# Mutating a two-helix minibinder against odorant binding protein

The starting design is a 64-residue minibinder that lays both of its helices against the target, odorant binding protein. All structures and binding effects described here are computed predictions, not experimental measurements.

Target sequence: MSSLTELVVLLAVLSISTAKFDDSIISEDIRKLLKGLHDVCVSKTAVDEVLIEKLKDAEFTEDQKLKCYVQCLLVQTGSMDLAGHIDIEAAVELIPEQIRNAVIKDVNKCAKDSEQVAEHCDRAFATLKCLYSVNPDIYYVF

Starting design: MEKLLKKLEEFIEKLEEKIDEYYKALQSGDGDSEEIKNTFYALAFIYIIAKGLYVKLKKELEKQ

Co-folded model of the target and the binder:
Amino acid sequence: MSSLTELVVLLAVLSISTAKFDDSIISEDIRKLLKGLHDVCVSKTAVDEVLIEKLKDAEFTEDQKLKCYVQCLLVQTGSMDLAGHIDIEAAVELIPEQIRNAVIKDVNKCAKDSEQVAEHCDRAFATLKCLYSVNPDIYYVF
Amino acid sequence: MEKLLKKLEEFIEKLEEKIDEYYKALQSGDGDSEEIKNTFYALAFIYIIAKGLYVKLKKELEKQ
């Protein structure tokens, strides 16, 4: 009885912990903008949307179309150039002041760790995986 | 385009206020720290996206 009850509680906790934040703070206009970027990058890469849903839960499927989807999003939001390199100077301006120094350290580390990856989609995907591994709390995919 | 930039700017300002509010709550250690932490980082990530879009769209408008 107690071990079955503990299992149910663990499953409930896991379900709660996969729920991020109340996204009601995202205005309708911003939702439309994010949806538009999602649709553009799906169209450009032909990625299977099931893989994007898995990526939202930090399941990094080794699929080339998904990797190029990630690169597309980073380019469209101004975080990465077309060659898959992060512009650190531009990135500084995008980060909230409260966490800027800490986040830039993580970005520098992950950009350096991914620098030797030759293919730009592979590099973007490796960068995202690195950023998740060093700080899983700051992670959002759409 | 100018209408969208204004809406983005207003949204970014609201995010800044919320980010500061949650950051202060994290520093004080009050309440449910895990929920506050998750909300803070979600707000921060959305801010990065919105700010990047704003800068990009503003550059596109300046080309006209």

On helix 1, binder K7 forms a salt bridge with target D29, while L8 and F11 cover target I26, I30 and L33. Further along, binder I19 and Y23 meet target P96 and Q98. Helix 2 rests against target F21, T77, the L94–I99 stretch and the C-terminal loop, D137–F142. Each mutant is made from the best design so far and compared with it.

## F11V/F45T

Within the binder, the F11V/F45T change is predicted to leave affinity for the target about the same. V11 keeps target I30 but loses I26. Where F45 lies across target I138, Y139 and Y140, T45 reaches only Y140. New packing of binder I46 and I49 against target I30 and T77 may offset these losses. The starting design stays.

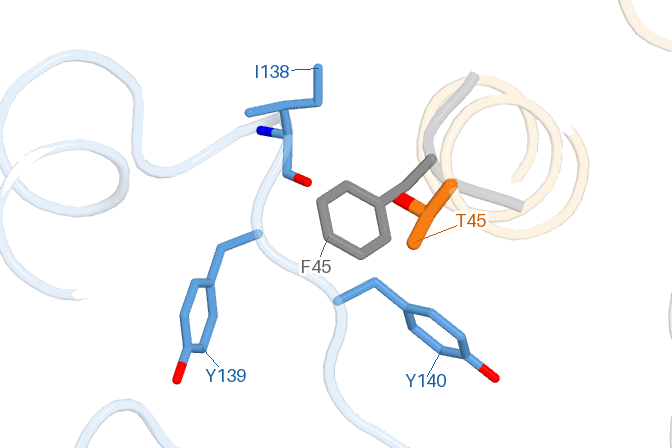
F45T beside target I138, Y139 and Y140, with the old side chain gray, the new one orange and target residues blue. Dashes in these pictures mark polar contacts in a single prediction; the text follows the consensus of the predictions, so the two can differ.

## F45N

Per the model, F45N probably enhances recognition of the target. N45 still lies against target I138, Y139 and Y140, and adds hydrogen bonds to the backbone of D137 and Y139. Loops often leave backbone groups available, and an amide seems to suit these in a way that phenylalanine and the shorter threonine do not. F45N is carried forward.

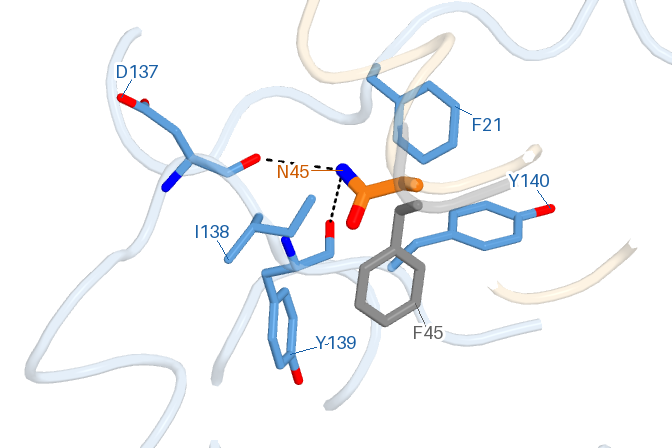
F45N with target F21 and D137–Y140.

## I48S

Against the best design so far, I48S is predicted to be worse. On helix 2, I48 touches target L94, P96 and I138. Serine hydrogen-bonds to the L94 backbone but gives up the other residues, and binder N45 loses its bond to target Y139. The new polar contact apparently cannot replace the hydrophobic packing, and I48 stays.

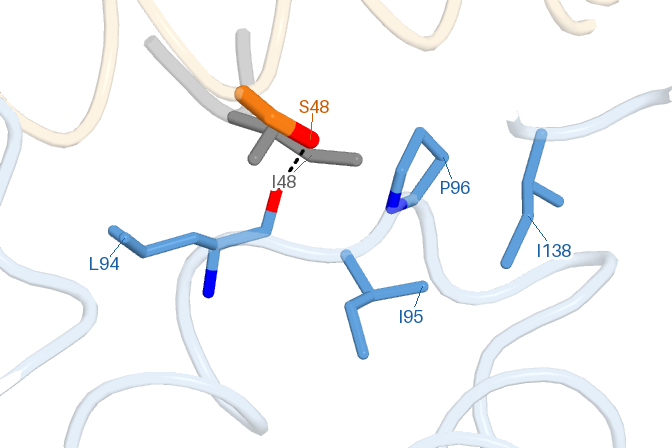
I48S among target L94, I95, P96 and I138.

## K14E/Y23W

The K14E/Y23W change increases the binder's predicted affinity for the target. K14 has no lasting target contact, whereas E14 rests against target I25. W23 keeps the tyrosine's contact with target Q98 and extends its larger ring to I99. Added packing along helix 1 may explain the gain, though neither mutation can be credited alone. Both are carried forward with F45N.

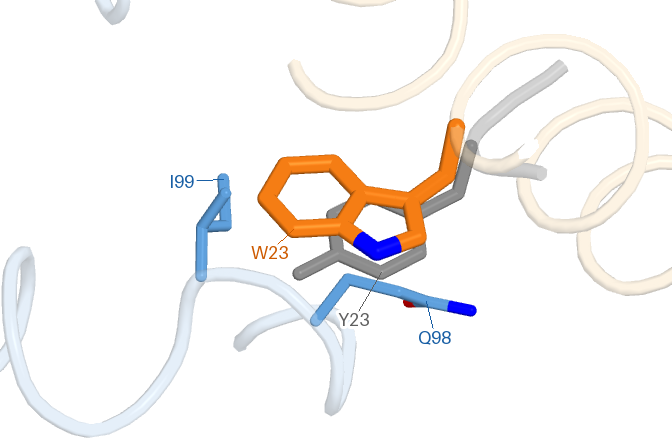
Y23W next to target Q98 and I99.

## I48S revisited

In the updated design, the model suggests that I48S impairs recognition of the target. Serine again bonds to the backbone of target L94 and loses P96. This time the binder also shifts, breaking the salt bridge from its K7 to target D29. The repeated result points to a need for nonpolar bulk here, and I48 is retained.

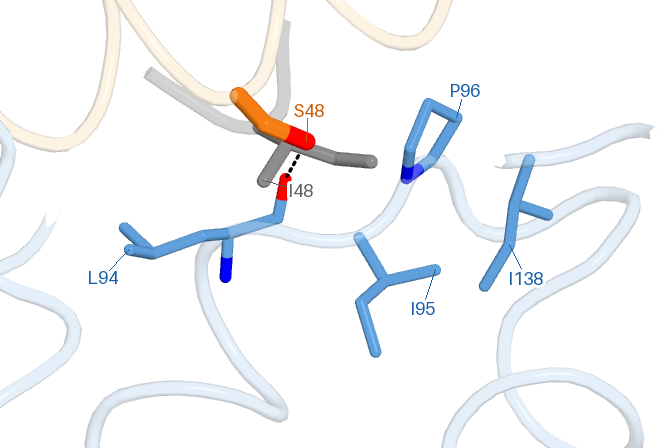
I48S with target L94–P96 and I138.

## K7W/L53M

K7W/L53M is computed to be worse than the best design so far. W7 still touches target D29 but has no charge for a salt bridge. On helix 2, L53 spans target L33, L37 and T77, while methionine holds only L33. Either loss could be responsible, and neither mutation is kept.

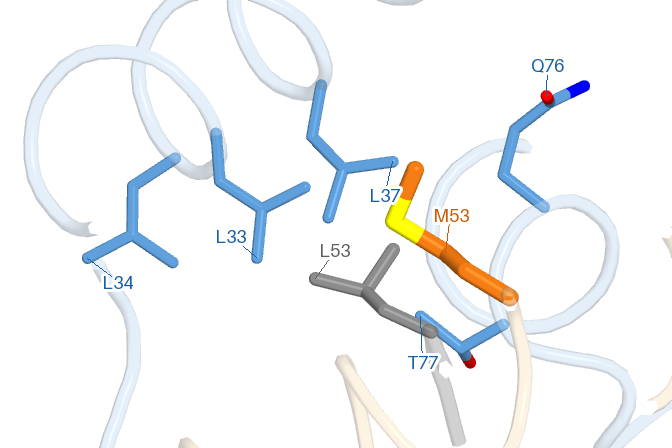
L53M near target L33, L37 and T77.

## K7W/E35L

Within the binder, the K7W/E35L change is expected to decrease affinity for the target. The salt bridge to target D29 disappears again. Early in helix 2, E35 has no stable partner, but leucine settles against target F21 and D22. Meanwhile binder L4, L8 and F11 lose target L33, I30 and I25, respectively, so the new packing may come at helix 1's expense. The mutant is dropped.

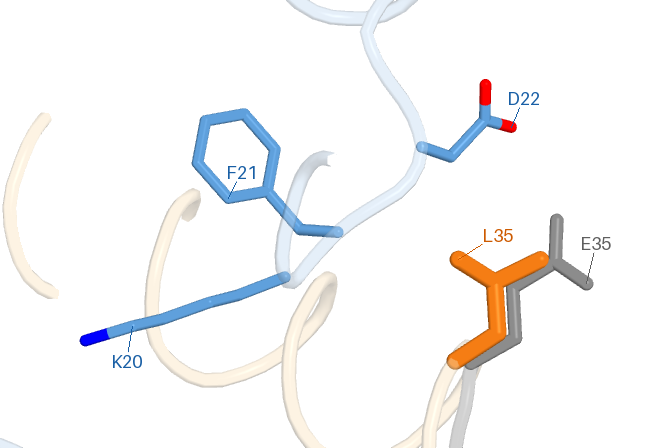
E35L by target K20, F21 and D22, with the old binder overlaid on the new pose.

## K59R

Per the model, K59R probably leaves recognition of the target intact. Near the end of helix 2, neither lysine nor arginine engages the target consistently, and the positive charge is preserved. K59 stays.

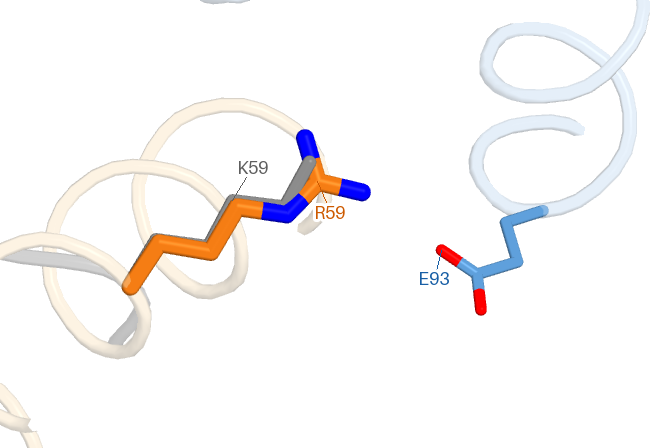
K59R shown with target E93.

## I19V

Relative to the best design so far, the prediction for I19V is worse. I19 sits against target P96, while valine, a carbon smaller, only grazes P96 and Q98. The binder shifts and its K7 loses the salt bridge to target D29. Isoleucine's reach may help hold helix 1 in place, and it is retained.

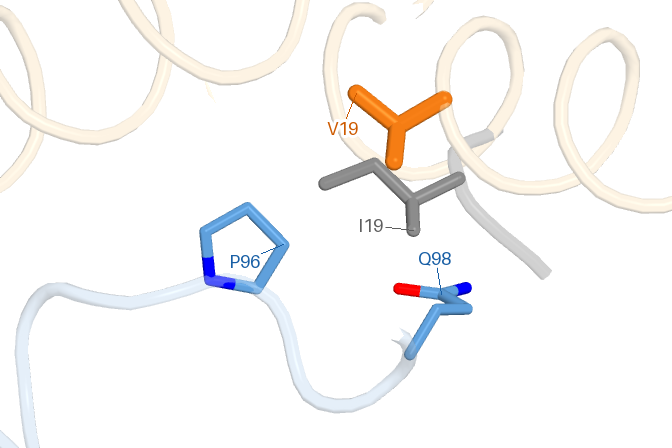
I19V facing target P96 and Q98.

## E35L/V55L

The E35L/V55L change lowers the binder's modelled affinity for the target. L35 again finds target F21, while position 55 only brushes target E93 and L94 with either side chain. On helix 1, L4, K7 and L8 lose packing against target L33, D29 and I30, echoing the earlier E35L mutant. Neither mutation is kept.

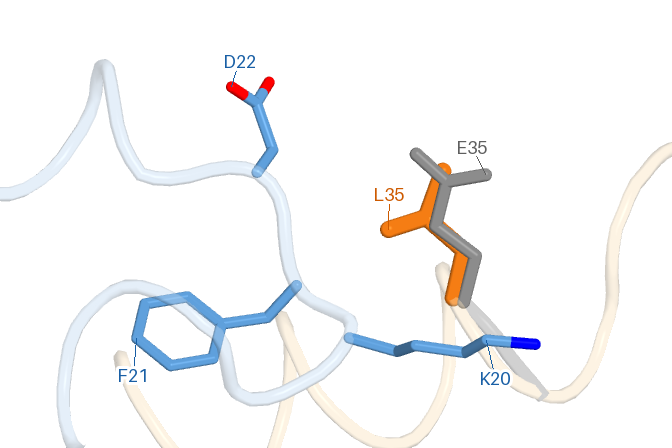
E35L and target K20–D22, with the old binder superimposed on the new pose.

## F11H/N38G

According to the model, F11H/N38G probably impairs recognition of the target. F11 covers target I25, I26 and I30. The more polar histidine keeps only I30 of these and hydrogen-bonds to target D29. Binder position 38 stays at the fringe of the interface, near target K20. Lost hydrophobic cover could explain the result, as could glycine's tendency to destabilize helices. The mutant is set aside.

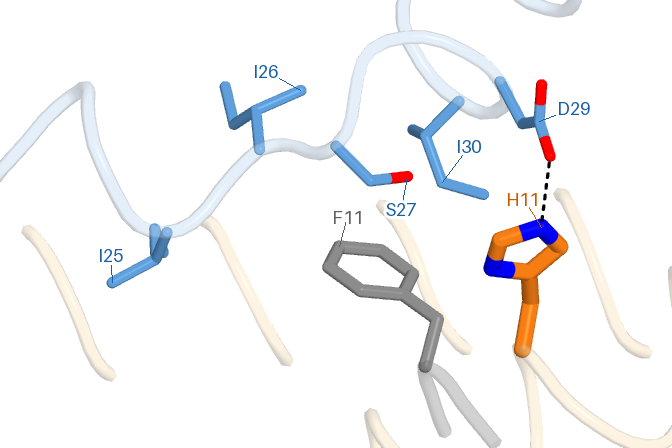
F11H beside target I25, I26, D29 and I30.

## V55L

V55L alone is predicted to be about equivalent to the best design so far. Leucine turns valine's glancing contact with target E93 into packing, without evident benefit, so V55 stays. This suggests that E35L is the liability in E35L/V55L.

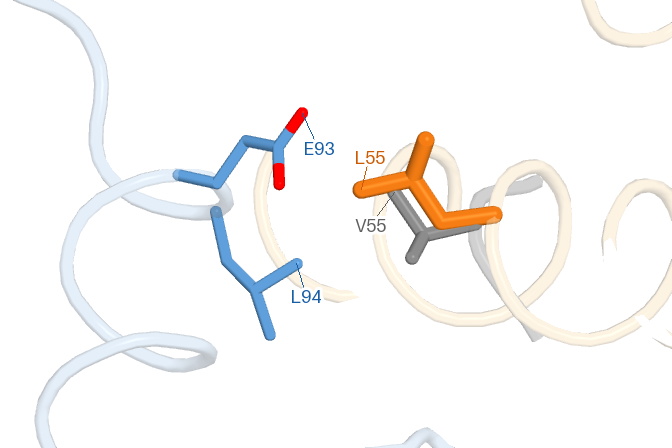
V55L alongside target E93 and L94.

## T39E/A42Y

Within the binder, the T39E/A42Y change does not appreciably alter predicted affinity. E39 gives up threonine's packing and backbone hydrogen bond with target K20. Y42 trades alanine's contact with target F21 for faint ones with D22, D23, I25, I26 and Y140. The contacts do not explain why these helix 2 losses are tolerated. Neither mutation is adopted.

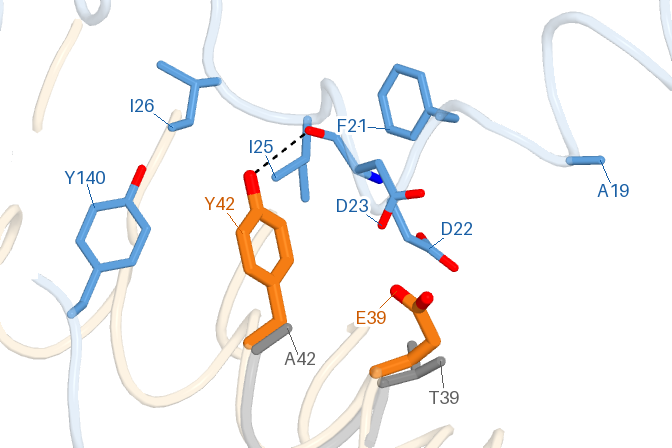
T39E/A42Y with target F21, D22, D23, I25, I26 and Y140.

## D20A

The model indicates that D20A probably preserves recognition of the target. Aspartate and alanine both merely skim target Q98, so this helix 1 charge seems to contribute little. Binder F11 loses target I25 at no clear cost. D20 stays.

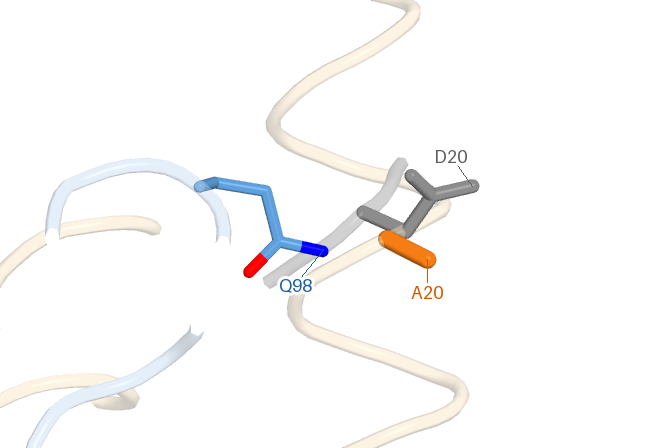
D20A near target Q98.

## E2Q/E35L

Compared with the best design so far, E2Q/E35L is predicted to fare worse. Binder position 2 has no persistent target contact before or after. L35 once more picks up target F21, while binder L4 and L8 lose their packing and N45 exchanges its backbone bond to target D137 for one to I138. E35L is the likelier cause, although it is never tested alone. Both mutations are discarded.

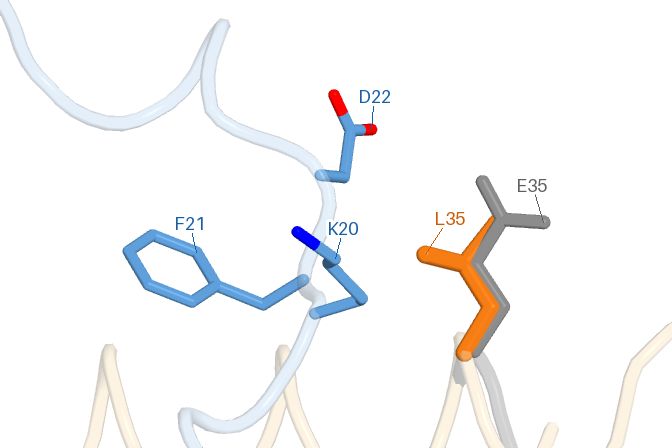
E35L next to target K20, F21 and D22, with the old binder laid over the new pose.

## I49F

The I49F change greatly decreases the binder's predicted affinity for the target. On helix 2, I49 fits among target T77, Y140 and F142. Phenylalanine loses Y140, and its neighbors are disturbed too: binder N45 loses its bond to target D137, and L53 leaves target T77. The rigid ring is plausibly too bulky for this space. I49 is retained.

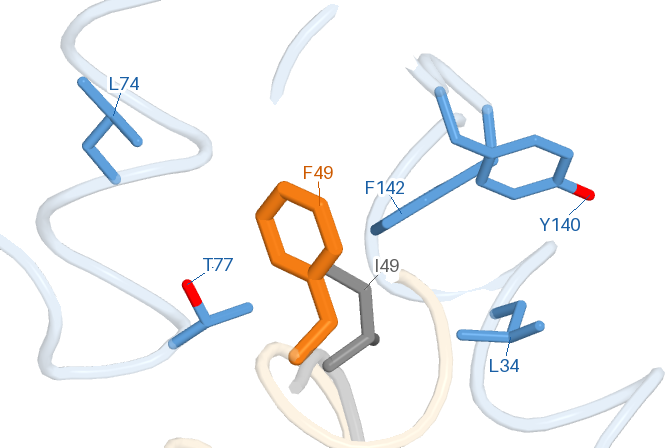
I49F among target L34, L74, T77, Y140 and F142.

## L15Y/W23Y

Per the model, L15Y/W23Y probably weakens recognition of the target. L15 hardly reaches target I25, whereas Y15 hydrogen-bonds to its backbone. Restoring tyrosine at binder position 23 keeps target Q98 but gives up I99, and binder L4, L8 and F11 also lose contacts. This fits a useful role for W23 without isolating it. Neither mutation is kept.

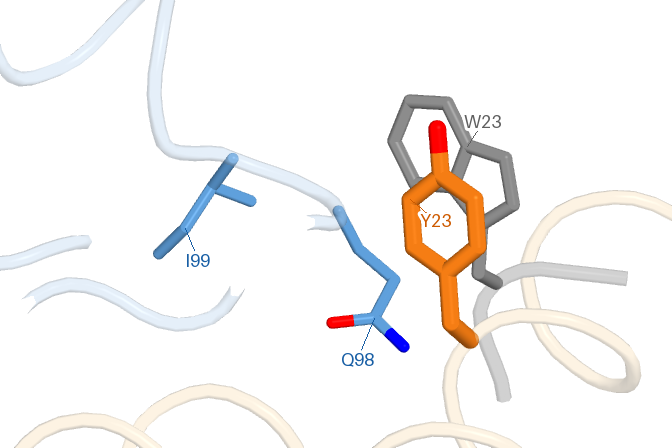
W23Y against target Q98 and I99.

## The final design

The best design overall is K14E/Y23W/F45N. It is predicted to be far better than the starting design, and its interface is modelled with confidence.

Final sequence: MEKLLKKLEEFIEELEEKIDEYWKALQSGDGDSEEIKNTFYALANIYIIAKGLYVKLKKELEKQ

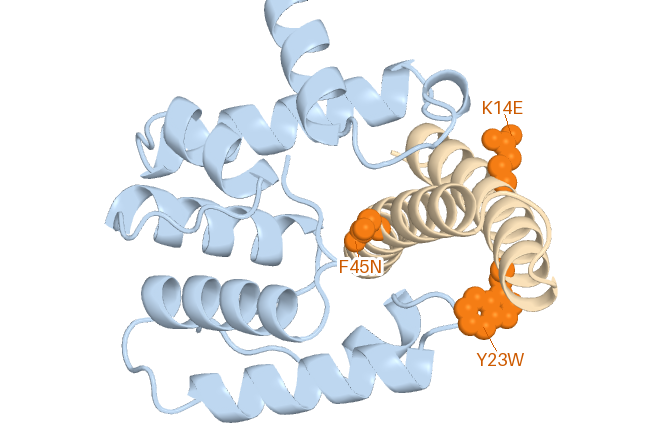
The whole final complex, with the target pale blue, the binder pale orange and the side chains of K14E/Y23W/F45N as orange spheres.

## What this target wants from a binder

The predictions favor closely fitted aliphatic side chains at the heart of the interface: binder I19 against target P96, I48 against target L94 and P96, and I49 among target T77, Y140 and F142. At binder position 45 they favor asparagine, which bonds to the backbone of the target's C-terminal loop while still packing against it. Single mutations support each of these preferences.

Paired mutations give less direct support for the rest: a positive K7 opposite target D29, a nonpolar residue at position 11 over target I30, L53 across target L33, L37 and T77, and E14 together with W23, reaching target I25 and I99. Binder positions 20, 39, 42, 55 and 59 tolerate the substitutions tried.

The predictions argue against shortening binder I19, putting a small polar residue at 48 and, above all, placing phenylalanine at 49. They also disfavor every mutant with leucine at 35. On this target, a new hydrogen bond or hydrophobic contact appears most useful when the packing of helix 1 and the backbone bonds of binder N45 stay in place.